Biochemist: What is the target, and where does the binder sit? Here are the starting sequences.

Target: MVGPDGPAPVEGEGLGDGPVRLIAFVKRREGTTREEFLEHWRDRHGPLIRDTPGLARHIERYEQMAARPGDRSGWDGVAVQQFRSWSDFVGLLSDPAAAAMRADEEAFLDPASTKVVFTADRVVVIGDDALTSDVEMTLDEPVTPLDELSPEGGREPRERSR

Binder: MISIEEAFKEGDKILEKLPKYSFVQTYSKLLEVAKLLKENGVSKKEIMKYLYEKYYEGYKNEPPFNEDVAKVMLSLLKKVEKELK

Predicted structure:
Amino acid sequence: MVGPDGPAPVEGEGLGDGPVRLIAFVKRREGTTREEFLEHWRDRHGPLIRDTPGLARHIERYEQMAARPGDRSGWDGVAVQQFRSWSDFVGLLSDPAAAAMRADEEAFLDPASTKVVFTADRVVVIGDDALTSDVEMTLDEPVTPLDELSPEGGREPRERSR
Amino acid sequence: MISIEEAFKEGDKILEKLPKYSFVQTYSKLLEVAKLLKENGVSKKEIMKYLYEKYYEGYKNEPPFNEDVAKVMLSLLKKVEKELK
Repeated sequence: MVGPDGPAPVEGEGLGDGPVRLIAFVKRREGTTREEFLEHWRDRHGPLIRDTPGLARHIERYEQMAARPGDRSGWDGVAVQQFRSWSDFVGLLSDPAAAAMRADEEAFLDPASTKVVFTADRVVVIGDDALTSDVEMTLDEPVTPLDELSPEGGREPRERSR
Repeated sequence: MISIEEAFKEGDKILEKLPKYSFVQTYSKLLEVAKLLKENGVSKKEIMKYLYEKYYEGYKNEPPFNEDVAKVMLSLLKKVEKELK
């Protein structure tokens, strides 16, 4: 019980400055194939968010990481979302533009199965904080060429990061 | 129109399916329940008490709950209340 008149809603400006980062683990909607899910996520959902000012203005970073082909974890992907402040995060959730984002999610995601972790400050144990981001995007074909894999495991096509 | 008791039972069903970790869907589902209750004669005060008890109290001890998540949950409830006018 939070007082004589019940709980007092937070006004929003008391939410702290952030930054806010969350990691969302997602599963595709029943009845969709993995390929339909990935195509929708990459080619429809991502651009919807990027190209809608009422969504994009709240978001500092949005990354999609699809589960690899053949993954058996039961997850179809991971999204990383970062906001400059908790107020930006709440702003996204309640922006009138978010109705389109919610409707689009119902077309390809199973929202009831989504799990989220809000993460604390990132600790870099190996790698450079600033250079790691730029280098990883520049080197975004980390899949080892066929000639570098062991003979017994080298039948997969070489994957490029670009 | 359904009875108030039936409206609360339907609200319970919607909220049981609510993913505790998907805030994007949470606001819309809270609002859906609030409008259902309002359309069936439940007062705004009782609607907000019900949502607080089901959403905030029901989940405040569940991972990944913390003080910042609590503030977000309460902020979403405030926005639902404003929408009901």

Structural biologist: The target is an EthD domain-containing protein from an Acidimicrobiales bacterium. Its site has a hydrophobic patch of Trp86, Phe89, Val90, Leu93 and Phe118, flanked by Arg102 and an N-terminal loop. The 85-residue minibinder meets it mainly through helices 2 and 4. All structures and outcomes here are predicted computationally, not measured by experiment. Each variant makes its swaps in the template, the best binder so far.

Biochemist: What happens with p.Pro19Trp + p.Asp68Met?

Structural biologist: It scores below the starting design, which stays the template. The binder's loop residue Pro19 rests against target Pro111 and Ala112, and Asp68, in helix 4, against target Trp86. The variant cannot be placed reliably, so its contacts are unknown. Losing proline's rigidity may matter, but either swap could be responsible.

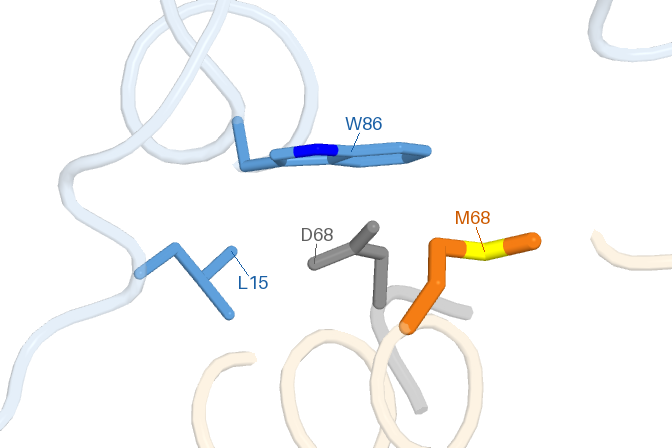
The p.Asp68Met swap, with the old side chain gray, the new one orange, and target Leu15 and Trp86 blue. Dashes in these pictures mark polar contacts in a single prediction; the text goes by what most predictions agree on, which may be fewer bonds.

Biochemist: And p.Tyr27Phe + p.Lys29His, in helix 2?

Structural biologist: Predicted affinity decreases. Binder Tyr27 only grazes target Leu93 and Arg102, and binder Lys29 has no lasting partner across the interface. The swaps remove a hydroxyl and most of a positive charge, leaving the binding position uncertain. Such sparse contacts don't explain the loss.

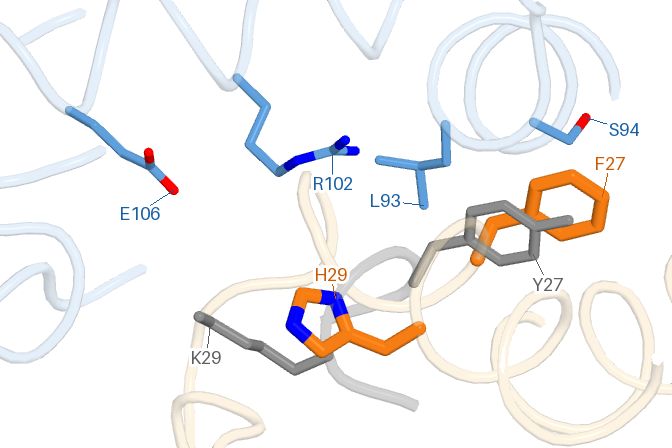
The p.Tyr27Phe + p.Lys29His swaps, with target Leu93, Ser94, Arg102 and Glu106.

Biochemist: How does p.Tyr21His + p.Val24Ser fare?

Structural biologist: The modelled interaction gets stronger, and this becomes the template. In the binder's loop, Tyr21 skims target residues Thr114 to Val116, whereas His21 settles against target Lys115. In helix 2, Val24 lies against target Leu93, Met101 and Arg102; Ser24 trades that packing for a hydrogen bond to target Glu105. A small hydroxyl plausibly suits this carboxylate, though neither swap can claim the gain alone.

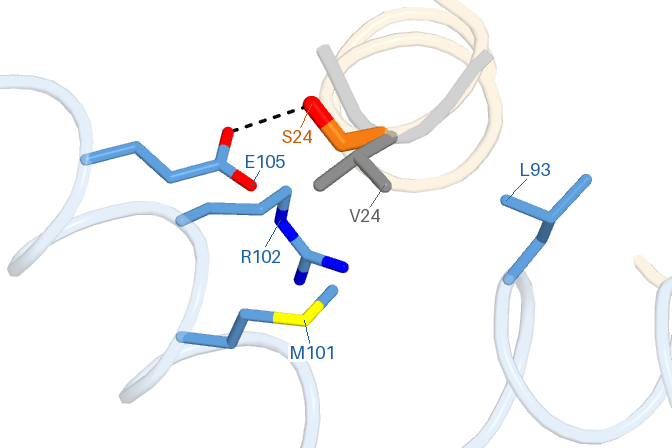
The p.Val24Ser swap, with target Leu93, Met101, Arg102 and Glu105.

Biochemist: What about p.Ser75Thr + p.Leu76Glu, in helix 4?

Structural biologist: That scores far below the template. Binder Ser75 and Leu76 cover target Val90 and Leu93, respectively, and the variant has no dependable placement. Putting a carboxylate against leucine is probably costly, since it sheds water without gaining a polar partner. Threonine's branching may also fit the helix poorly.

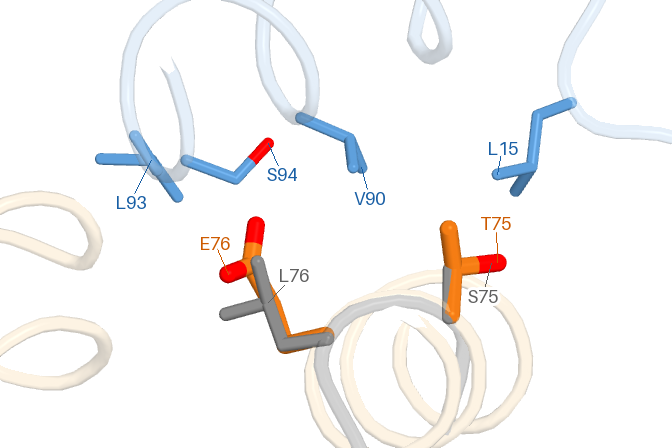
The p.Ser75Thr + p.Leu76Glu swaps laid onto the template's pose, with target Leu15, Val90, Leu93 and Ser94.

Biochemist: What comes of p.Tyr27His + p.Val69Pro?

Structural biologist: Predicted affinity decreases sharply. In this template, binder Tyr27 meets target Ser94, and binder Val69 meets target Phe118. The new contacts are unresolved. Proline lacks the backbone hydrogen-bond donor a helix uses, so it may distort helix 4, although the histidine could contribute too.

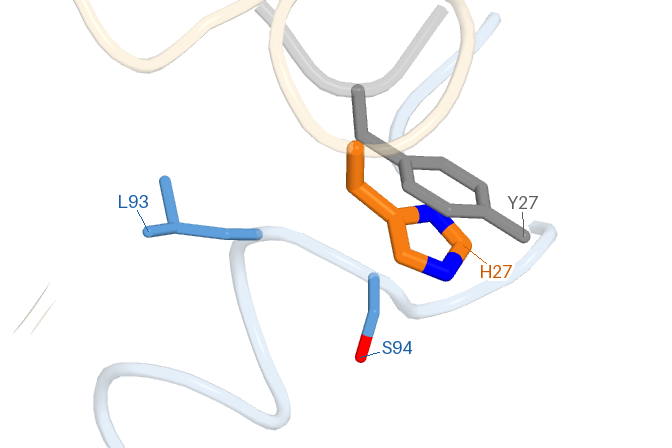
The p.Tyr27His swap, with target Leu93 and Ser94.

Biochemist: And p.Ser28Ile + p.Asn66Glu?

Structural biologist: The calculation heavily disfavors it. Ser28, in binder helix 2, touches and hydrogen-bonds to target Arg102, while the binder's loop residue Asn66 just brushes target Phe118. No trustworthy arrangement emerges for the variant. Isoleucine's side chain cannot supply that bond, and glutamate brings charge near an aromatic ring; either might hurt.

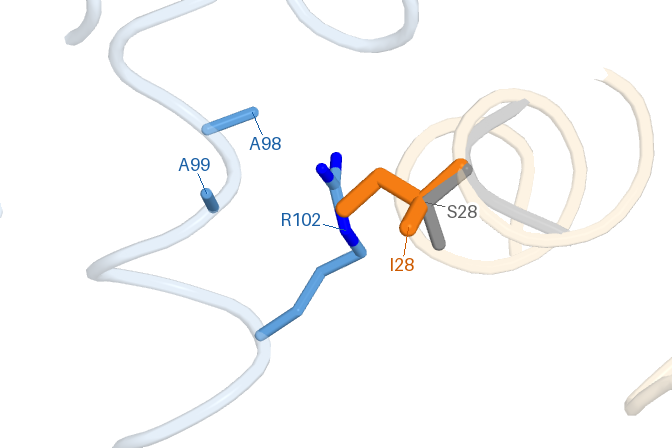
The p.Ser28Ile swap overlaid on the template's pose, with target Ala98, Ala99 and Arg102.

Biochemist: How about p.Phe23Glu + p.Lys71Val?

Structural biologist: The modelled interaction gets much weaker. Phe23, in binder helix 2, nestles among target Phe89, Leu93 and Phe118. Lys71, in binder helix 4, hydrogen-bonds to the backbone of target Gly12 and lies along target Leu15. Where the variant sits is unclear, but it presumably gives up both an aromatic anchor and a link to the target's loop.

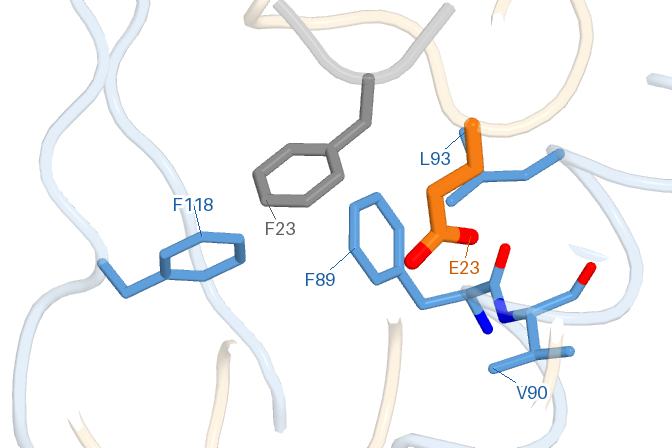
The p.Phe23Glu swap laid onto the template's pose, with target Phe89, Val90, Leu93 and Phe118.

Biochemist: What does p.Ser22Gly + p.Ser75Asn do?

Structural biologist: It scores below the template. The binder's loop residue Ser22 lightly touches target Pro111 and Thr114, and glycine keeps only the latter. Binder Asn75 retains serine's contact with target Val90, adding target Leu15 and a hydrogen bond to the target's Gly12 backbone. Those gains don't account for a decline; perhaps glycine makes the loop too flexible.

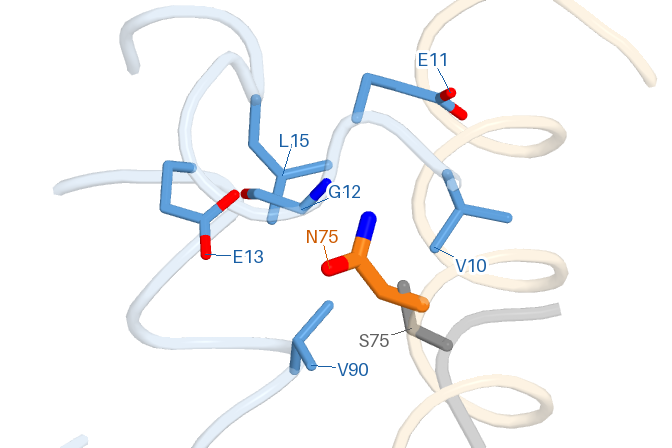
The p.Ser75Asn swap, with target residues including Gly12, Leu15 and Val90.

Biochemist: And p.Ser24Gln + p.Ser28Gln?

Structural biologist: There is a large decrease in predicted affinity. These binder serines hydrogen-bond to target Glu105 and Arg102, respectively, and with glutamines the complex is poorly defined. Glutamine can also form hydrogen bonds, so its extra length may be the trouble where helix 2 approaches the target closely.

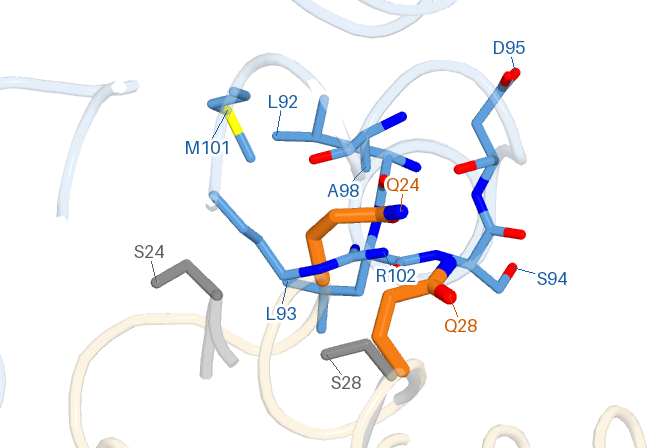
The p.Ser24Gln + p.Ser28Gln swaps overlaid on the template's pose, with target residues including Leu93, Met101 and Arg102.

Biochemist: What is the result for p.Gln25His + p.Met73Ile?

Structural biologist: It is favored by the calculation, and both swaps carry forward. His25, in binder helix 2, leans on target Arg102 as glutamine does. Position 73, in helix 4, has no consistent target contact with either side chain. Elsewhere, binder His21 gains contact with target Thr114 and Val116, including a hydrogen bond to the latter's backbone. The benefit may therefore come indirectly, from how the binder is seated.

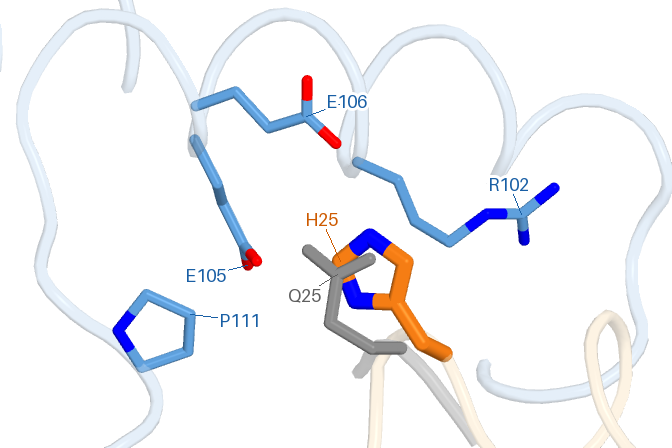
The p.Gln25His swap, with target Arg102, Glu105, Glu106 and Pro111.

Biochemist: What about p.Ser22Ala alone?

Structural biologist: Predicted affinity increases, giving a new template. Binder Ser22 by now rests against target Pro111; alanine keeps that contact and adds target Thr114. Binder His25 also reaches target Glu106. A methyl group may fit this small surface better than serine's polar side chain, while offering packing and restraint that glycine lacks.

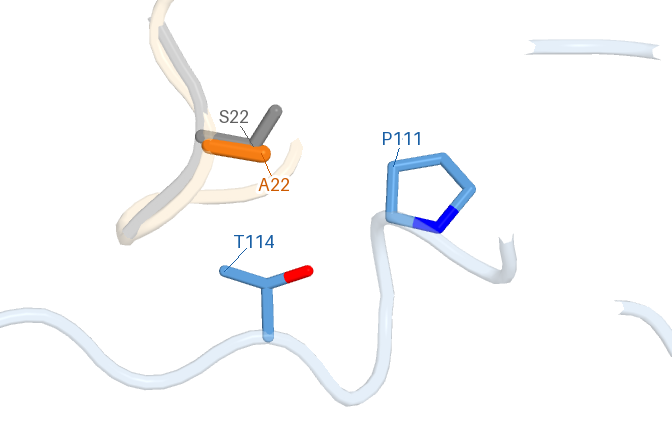
The p.Ser22Ala swap, with target Pro111 and Thr114.

Biochemist: How does p.His25Tyr + p.Lys79Asn compare?

Structural biologist: It scores far below the template. Binder Tyr25 keeps histidine's contacts with target Arg102 and Glu106 and adds target Pro111. In binder helix 4, Lys79 spans target Val90 and Ser94, whereas the shorter asparagine hydrogen-bonds to Ser94 but leaves Val90. Binder Tyr52 also loses target Pro4. The lost packing may outweigh the additions, though it hardly explains so large a drop.

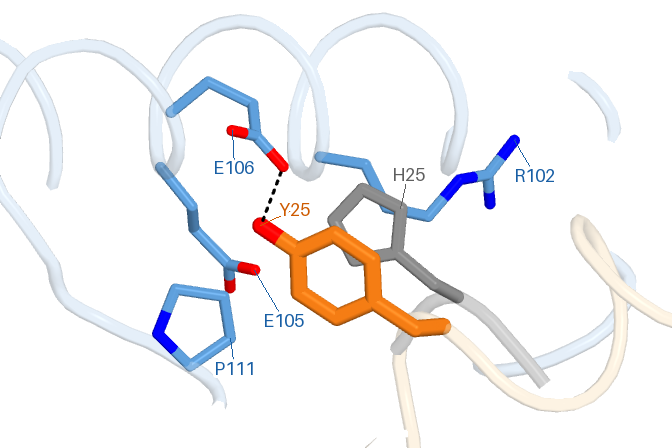
The p.His25Tyr swap, with target Arg102, Glu105, Glu106 and Pro111.

Biochemist: And p.Thr26Ile + p.Lys78Val?

Structural biologist: This scores above the template and replaces it. Position 26, in helix 2, makes no persistent target contact before or after. In binder helix 4, Lys78 scarcely reaches target Pro9, while Val78 sits against target Glu11. Binder Phe65 gains target Phe118, binder Val69 gains target Trp86, and binder Lys71 hydrogen-bonds to the target's Gly14 backbone. Meanwhile, binder Pro19, His21 and Pro64 lose target Pro111, Thr114 and Val116, respectively. Together the swaps seem to shift contact toward helix 4.

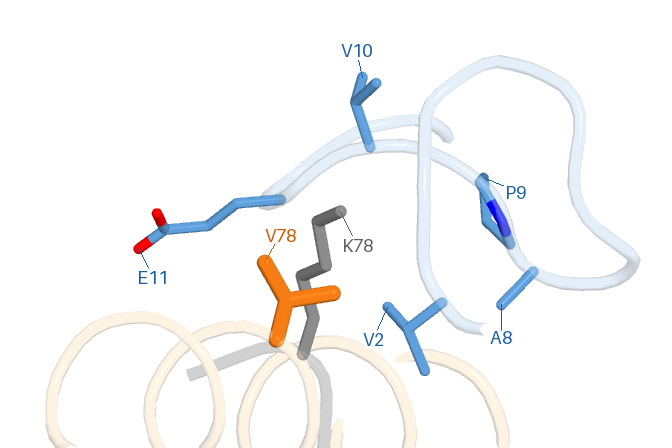
The p.Lys78Val swap, with target residues including Pro9, Val10 and Glu11.

Biochemist: What happens with p.Ser28Gly + p.Val69His?

Structural biologist: The modelled interaction gets weaker. Binder Gly28 loses serine's hydrogen bond to target Arg102 and hardly touches it. Binder His69 gives up valine's contacts with target Trp86 and Phe118, while binder Phe65 and Pro19 part from target Phe118 and Ala112. Binder Ser24 trades its bond to target Glu105 for contact with Arg102. New hydrogen bonds from binder His25 to target Glu105 and Glu106 apparently fail to compensate.

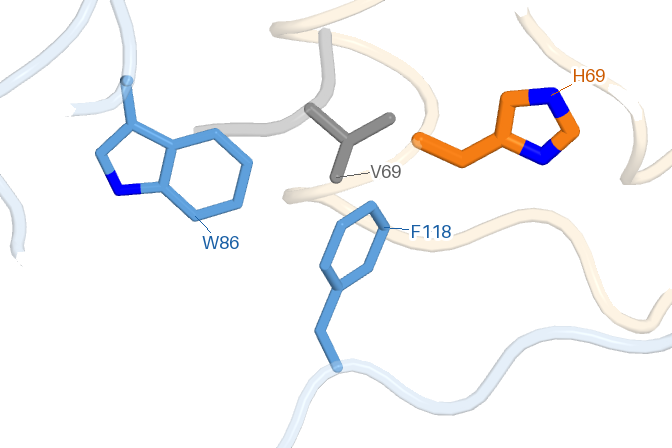
The p.Val69His swap, with target Trp86 and Phe118.

Biochemist: And p.Lys54Asn, in helix 3?

Structural biologist: It is disfavored by the calculation. Neither side chain steadily engages the target, yet binder Phe65, Val69 and Val78 lose target Phe118, Trp86 and Glu11, respectively. Binder His21 and Lys71 do pick up target Thr114 and Leu15. Asparagine suits helices less well than lysine, so the effect may travel through the binder's fold.

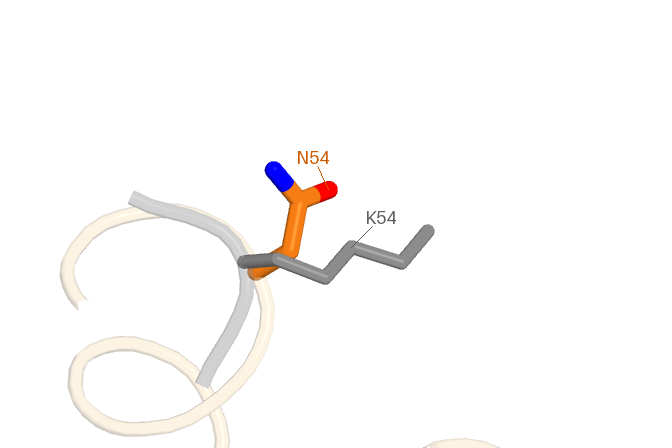
The p.Lys54Asn swap, with no target residue close enough to be drawn.

Biochemist: Which design is best overall?

Structural biologist: The one carrying p.Tyr21His + p.Ser22Ala + p.Val24Ser + p.Gln25His + p.Thr26Ile + p.Met73Ile + p.Lys78Val. It scores far above the start, and its interface is predicted with confidence.

Its sequence is: MISIEEAFKEGDKILEKLPKHAFSHIYSKLLEVAKLLKENGVSKKEIMKYLYEKYYEGYKNEPPFNEDVAKVILSLLVKVEKELK

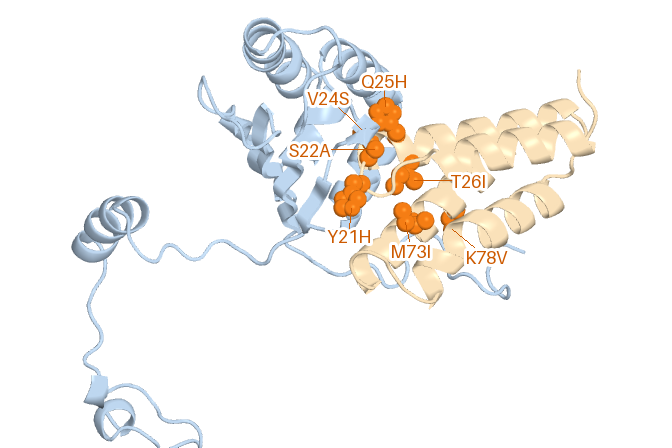
The whole final complex, with the target pale blue, the binder pale orange and side chains that differ from the start as orange spheres.

Biochemist: So what does this target want from a binder?

Structural biologist: The predictions favor a nonpolar center, with binder Phe23, Phe65, Val69, Val72 and Leu76 covering the target's hydrophobic patch. Beside it, they favor short hydrogen-bonding side chains at binder positions 24 and 28, facing target Glu105 and Arg102, with histidine at 25. In the binder's loop, alanine suits position 22, and His21 bonds to the target's Val116 backbone. Along binder helix 4, Lys71 bonds to the target's Gly14 backbone, Val78 touches target Glu11, and Lys79 and Lys82 form salt bridges with that glutamate.

They disfavor variants that put charge at binder position 23 or 76, proline or histidine at 69, or glutamines at 24 and 28, though these lessons come from paired swaps. Extra hydrogen bonds do not guarantee higher predicted affinity, and even a residue away from the interface, like binder Lys54, can be worth keeping.